Mutating a minibinder against 3-hydroxyacyl-CoA dehydrogenase

The target is 3-hydroxyacyl-CoA dehydrogenase from an unclassified Paraburkholderia.

Target sequence, possibly a single domain: MTTRAVNVAVVGTDVIGAGWVTHFLAHGFAVTATDPSQGAASRLRNWIDDSWPVVERRGLADGASRDQLTFTPDVGSAVRNADFIQASGPERLDIKHALIVSIESVARAEAIIASS

Starting binder sequence: MKKRWYLLIRREKNEDGSIRYLHIYGPYTRKEIDERLRSEYFDDIHYFDTYEDVEDAVVEIIRENFIYKR

Computed backbone of the complex, before any changes:
């Protein structure tokens, strides 16, 4: 199985974002996750560890590994070089819109921006 | 009881009409997209039976745009 180096970023790592990180990792992507909340890295890791048996039963892509996760508190560094950006910010639309605008200000023009 | 999940696709274009970049919104429930479609235009609407189907579709978009195109 051949994979091109694709930079996937996940912005916001609460429940919805943690699900996306887990899904992308299960499909063999390297993921850079970001959330400014205190303790976010540890909570994300725990969520993934709890969820991993489920995604293993569904089937992992060749080479999929939880070790392909990188965490940074700096949204800019996570987004700047990403090919694909999944934003899972607050449910309120006005706050989520502001997050997307900030991502757009840093992201490359060719990046695909997804908002959930 | 199953819920349908929806993705909304918007393509941003350059001045010459070529595709500059793509935005994906969702997944949404039917109620959520009804409200957005009253005020905004989207190029495509896709629906799925399960949340996992949405997640798989997003992975395929990544593969199609960044892996298979090479």

All structures and binding outcomes here come from computation rather than measurement.

The binder's Glu55, in its second helix, rests against target Trp20 and His23, and its backbone hydrogen-bonds to that histidine. Does binding rise after p.Glu55Gln? No, predicted binding stays about flat, so the starting design remains the parent sequence. Gln55 keeps the same contacts, and binder Glu52 gains a salt bridge to target Arg58. The negative charge at position 55 therefore seems dispensable.

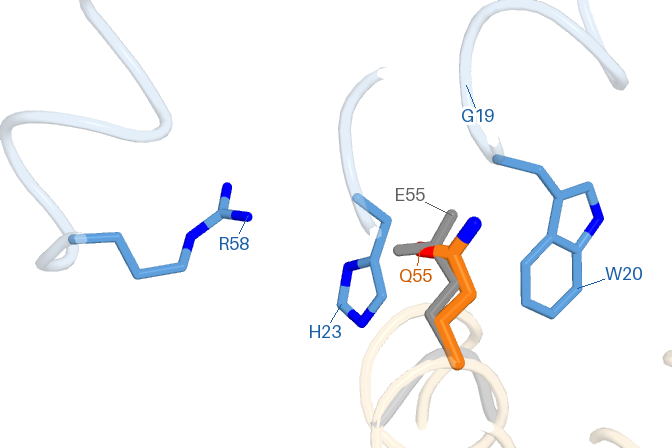
The p.Glu55Gln site, with the old side chain in gray, the new one in orange, and target Gly19, Trp20, His23 and Arg58 in blue. In every panel, a dashed line is a polar contact in that particular model; the description keeps to bonds found in a majority of the models.

In the same helix, binder Val59 nestles among target Phe24, His27 and Phe29. How does p.Val59Tyr change binding? It severely erodes predicted binding. No reliable bound arrangement emerges, so there are no contacts to inspect, but a tyrosine ring may be too bulky for this aromatic patch.

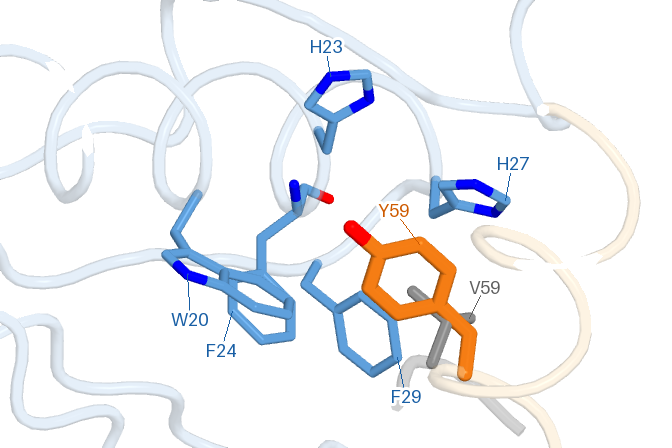
The p.Val59Tyr mutation beside target Trp20, His23, Phe24, His27 and Phe29.

Suppose the binder receives both p.Trp5Asn, in a loop with no steady target contact, and p.Glu55Arg, at the position touching target Trp20 and His23. What would happen to binding? It is predicted to improve, and this double mutant becomes the parent sequence. Arg55 touches target Gly19 as well as Trp20 and His23. Elsewhere, binder Ile19 meets target Ile112, and binder Arg20 hydrogen-bonds to the backbone of target Arg108 and Ala109, while binder His23 and Ile24 give up some contacts. Arginine's reach may help, but the trial cannot separate the mutations.

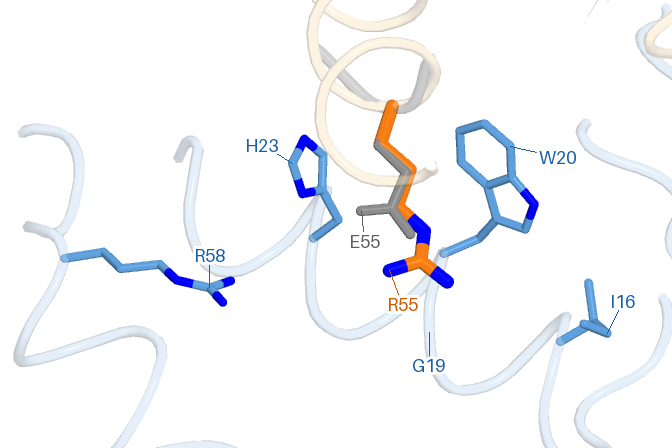
The p.Glu55Arg mutation beside target Ile16, Gly19, Trp20, His23 and Arg58.

In the binder's second helix, Tyr51 grazes target Ile16, and Val59 sits against target Phe24, His27 and Phe29. Does binding rise after p.Tyr51Gln with p.Val59Met? No, predicted binding falls sharply. Gln51 has no lasting contact, Met59 adds target His23 to valine's partners, and binder Val58 leaves target Phe24. Crowding at position 59 would fit the tyrosine result too, although losing Tyr51 may contribute.

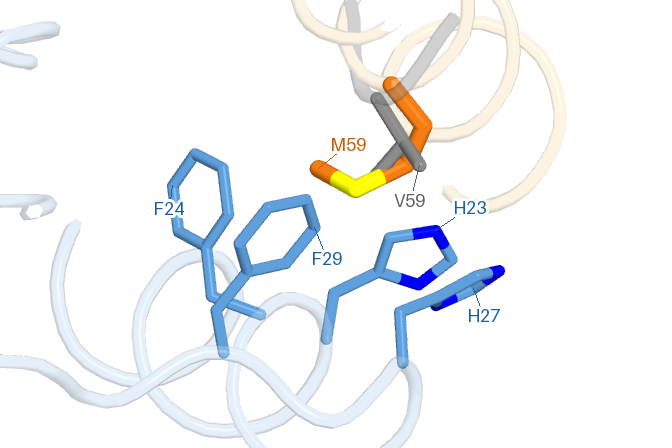
The p.Val59Met mutation beside target His23, Phe24, His27 and Phe29.

Ile24, in the binder's second strand, leans on target Trp20 and Ser116 and pairs its backbone with that of Ser115. What does p.Ile24Asn do to binding? It erodes modelled binding. Asn24 keeps the pairing and adds a hydrogen bond to the backbone of target Ser115, but the packing is lost. The polar bond apparently cannot replace hydrophobic contact with the tryptophan.

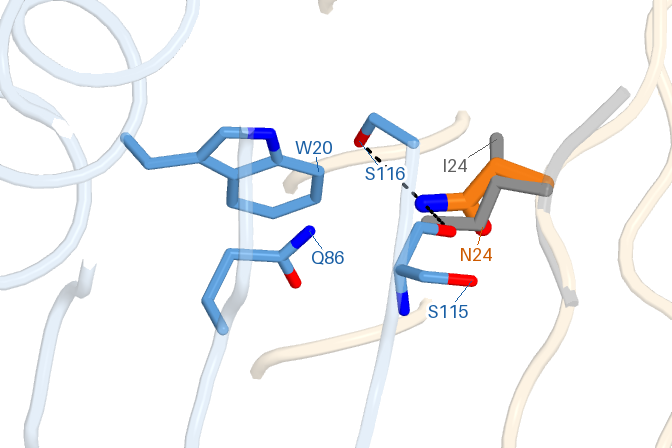
The p.Ile24Asn mutation beside target Trp20, Gln86, Ser115 and Ser116.

Along the binder's second helix, Val54 brushes target Trp20, while Ile62 fits against target Phe24, Phe29 and Phe84. What would follow from p.Val54Ile with p.Ile62Val? Binding would be expected to weaken. Ile54 has no steady contact, Val62 retains the same partners, and binder Val58 loses target Phe24. Valine may fill the space among the phenylalanines less completely, though either mutation could be responsible.

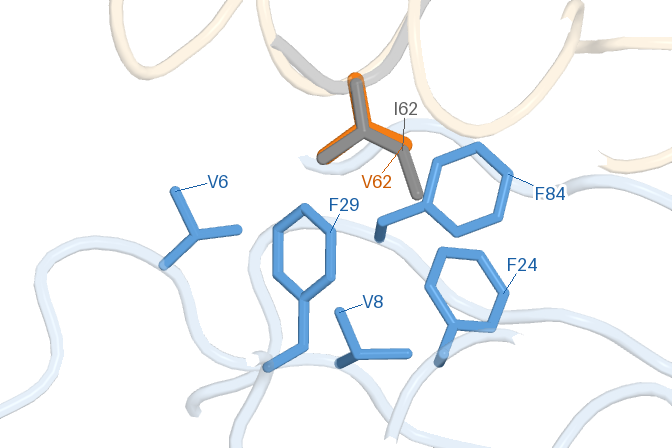
The p.Ile62Val mutation beside target Val6, Val8, Phe24, Phe29 and Phe84.

From the second strand, binder Arg20 hydrogen-bonds to the backbone of target Arg108, Ala109 and Ala111, lies against Ala109, and pairs backbones with Ile113. Does binding rise after p.Arg20Ile? No, computed binding falls steeply. Only the backbone pairing survives. Arginine can donate hydrogen bonds to a loop's carbonyl oxygens and an isoleucine side chain cannot, which probably explains the loss.

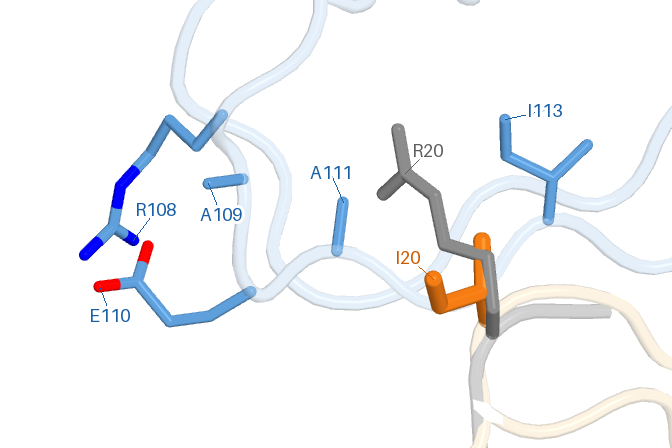
The p.Arg20Ile mutation beside target Arg108, Ala109, Glu110, Ala111 and Ile113.

Binder Glu52, in the second helix, forms a salt bridge with target Arg58. How does p.Glu52Gln affect binding? It leaves predicted binding much as it is, and the parent sequence keeps Glu52. Gln52 lies along the same arginine and hydrogen-bonds to it, suggesting that a neutral polar partner can stand in for a charged one.

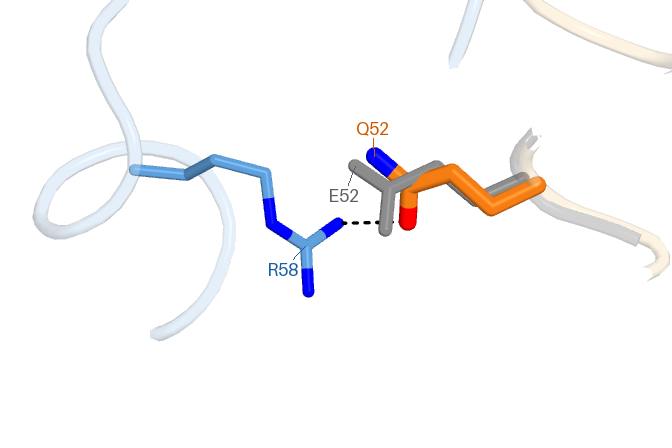
The p.Glu52Gln mutation beside target Arg58.

Binder Arg20 holds the target loop from Arg108 to Ala111, while binder Arg63, in the second helix, only skims target His27 and Phe29. What would happen with p.Arg20Tyr and p.Arg63Tyr together? Binding is predicted to weaken. Tyr20 retains only the backbone pairing with target Ile113. Tyr63 meets target Thr3 and Phe29, and binder Tyr21 and Ile67 gain target Ile100 and Thr3, respectively. This added packing seems insufficient to repay the lost hydrogen bonds.

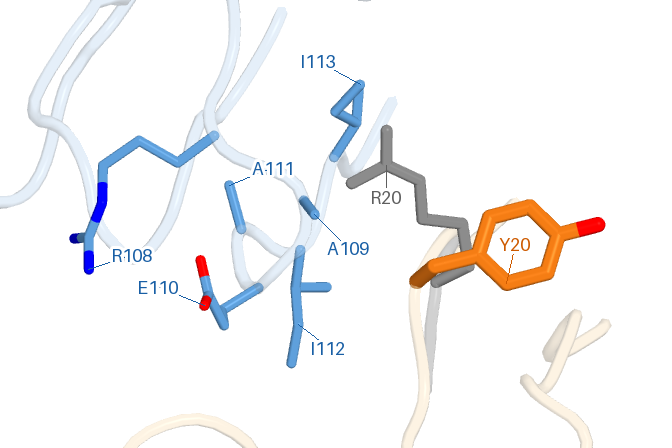
The p.Arg20Tyr mutation beside target residues Arg108 through Ile113.

Binder Ile19, in the loop before the second strand, rests on target Ile112. Does binding rise after p.Ile19Tyr? No, it drops greatly in the prediction. Tyr19 makes only glancing contact with target Ile112, perhaps because a broad ring cannot settle where a compact aliphatic side chain does.

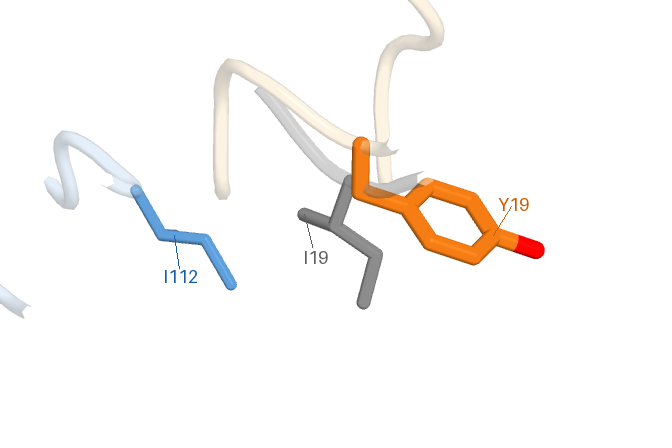
The p.Ile19Tyr mutation beside target Ile112.

How does binding respond when p.Arg20Phe alone replaces the binder arginine that bonds to the backbone of target Arg108, Ala109 and Ala111? Predicted binding erodes badly. Phe20 keeps just the backbone pairing with target Ile113, although binder Tyr21 gains target Ile100 and binder Leu22 gains target Ile112. Isoleucine, tyrosine and phenylalanine all forfeit the bonds to the loop, pointing to a shared cause.

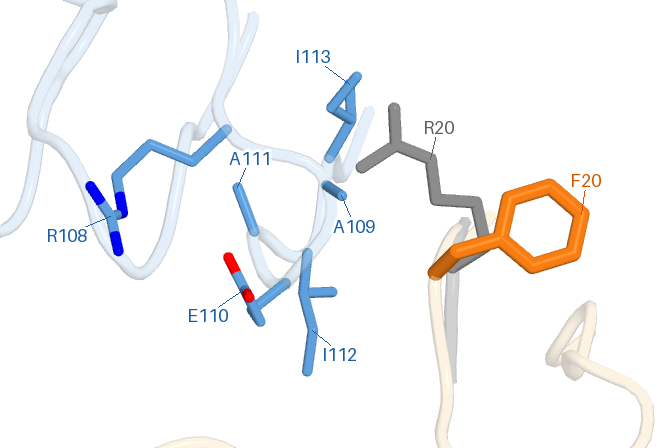
The p.Arg20Phe mutation beside target residues Arg108 through Ile113.

Suppose p.Tyr6Arg is introduced at a binder loop position with no persistent target contact. What would happen to binding? It would be expected to improve, and the mutation joins the parent sequence. Arg6 makes no steady contact either, but binder Leu22 now meets target Ile112, and binder Val54 settles against target Trp20. The effect may be indirect, since contacts at position 6 do not explain it.

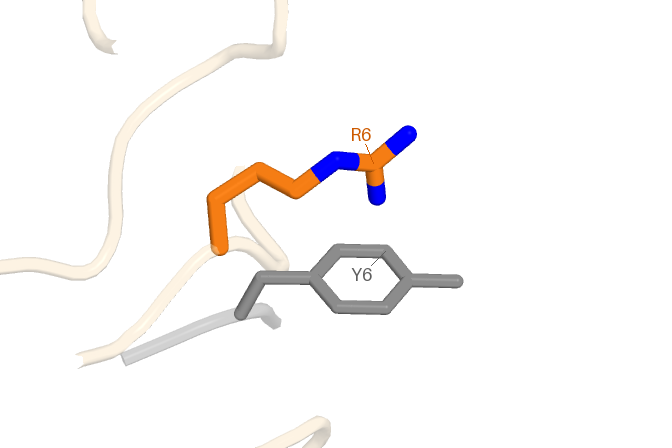
The p.Tyr6Arg mutation, with no target residue close enough to draw.

Binder His23, in the second strand, lightly touches target Ser115. Binder Arg55 contacts target Gly19, Trp20 and His23, with its backbone hydrogen-bonded to the last. Does binding rise after p.His23Phe with p.Arg55Gln? No, predicted binding falls. Phe23 has no stable contact, and Gln55 keeps only the packing against target Trp20 and His23. The binder shifts: its Tyr51 gains a hydrogen bond to target Trp20, but its Ile19 leaves target Ile112 and its Arg20 loses bonds to target Ala109 and Ala111. These losses may explain the decline, which cannot be assigned to either mutation alone.

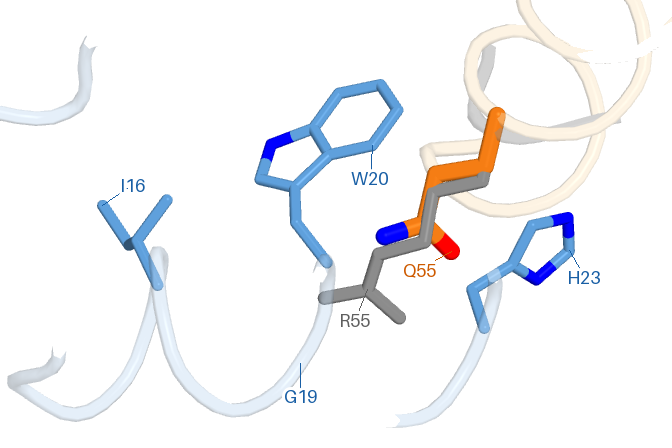
The p.Arg55Gln mutation beside target Ile16, Gly19, Trp20 and His23.

Lys69, in the binder's tail, has no regular partner on the target. How does p.Lys69Arg change binding? It leaves computed binding essentially as is and is not carried forward. Arg69 also lacks a steady partner, so exchanging positive side chains here probably matters little.

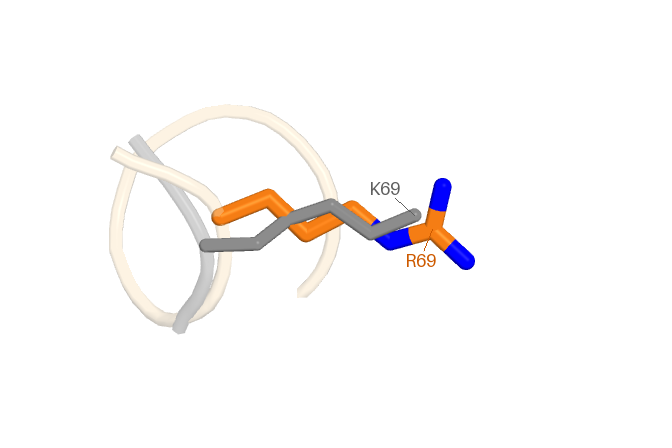
The p.Lys69Arg mutation, with no target residue within drawing range.

Binder Val58, in the second helix, presses against target Trp20, Phe24 and Phe84. What would p.Val58Ala do to binding? It is predicted to improve it, and Ala58 enters the parent sequence. Alanine touches only target Trp20, while binder Arg55 loses target Gly19 and its backbone hydrogen bond to target His23. Lost contacts do not explain a gain, but a smaller side chain may let the helix sit with less strain.

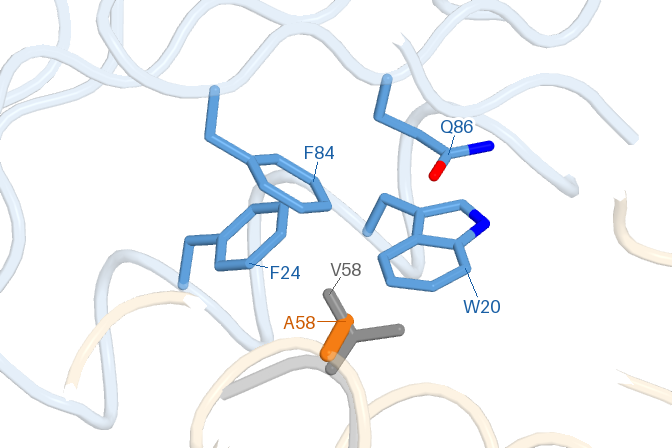
The p.Val58Ala mutation beside target Trp20, Phe24, Phe84 and Gln86.

Neither Tyr25, in the binder's second strand, nor Arg38, in its first helix, consistently touches the target. Does binding rise after p.Tyr25Phe with p.Arg38Ser? No, predicted binding stays roughly level, and neither mutation is kept. The replacements also lack steady contacts, which likely accounts for the result.

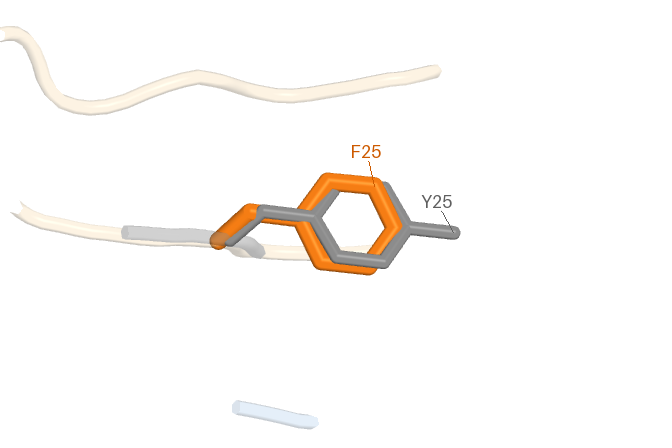
The p.Tyr25Phe mutation, with no target residue near enough to show.

In the second strand, binder Leu22 lies against target Phe84, Ile112 and Ala114 and pairs backbones with Ile113 and Ser115. How does p.Leu22Ser alter binding? It greatly erodes predicted binding. Ser22 keeps only the pairing with target Ile113. Neighboring contacts rearrange: binder His23 gains target Glu104 and Ile113, but binder Ile19 leaves target Ile112 and binder Arg20 loses its bond to target Arg108. Leucine probably provides a hydrophobic anchor for the strand that small, polar serine cannot.

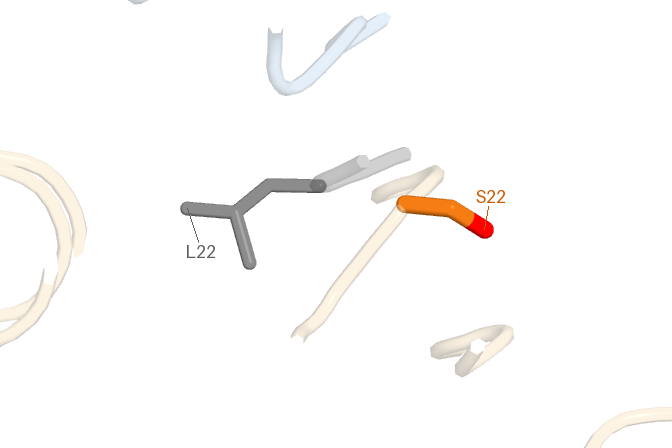
The p.Leu22Ser mutation, with the old binder laid onto the new pose and no target residue close enough to draw.

The best design overall carries p.Trp5Asn, p.Tyr6Arg, p.Glu55Arg and p.Val58Ala. It is predicted to bind far better than the starting design, and its interface is modelled with confidence.

Final binder sequence: MKKRNRLLIRREKNEDGSIRYLHIYGPYTRKEIDERLRSEYFDDIHYFDTYEDVRDAAVEIIRENFIYKR

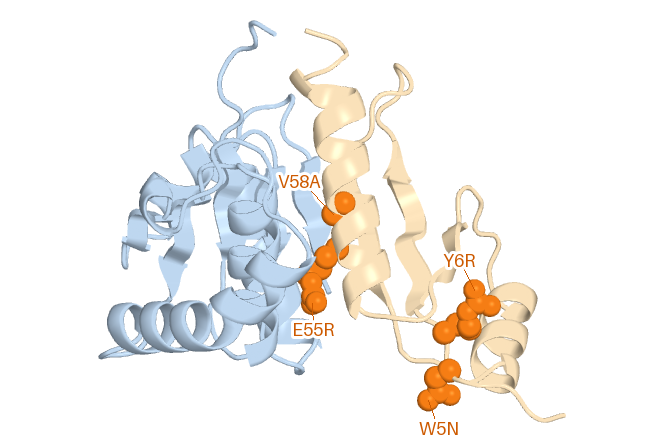
The whole final complex, with the target in pale blue, the binder in pale orange and side chains that differ from the start as orange spheres.

Against this target, the predictions favor a binder strand that pairs with the backbone of target Ile113 and Ser115, supported by aliphatic side chains. Binder Ile19 covers target Ile112, binder Leu22 meets target Phe84, Ile112 and Ala114, and binder Ile24 reaches target Trp20. They also favor arginine at binder position 20, donating hydrogen bonds to the backbone of target Arg108, Ala109 and Ala111.

On the binder's second helix, the predictions favor closely sized hydrophobic residues facing the target's aromatic surface: alanine at 58, valine at 59 and, less certainly, isoleucine at 62. Binder position 52 accepts glutamate or glutamine opposite target Arg58. Binder Arg55 and Asn5 are favored as a pair, and Arg6 appears to help indirectly. The changes to avoid in the binder, on these predictions, are polar residues at 22 or 24, a bulky ring at 19, larger side chains at 59, and hydrophobic or aromatic replacements for Arg20.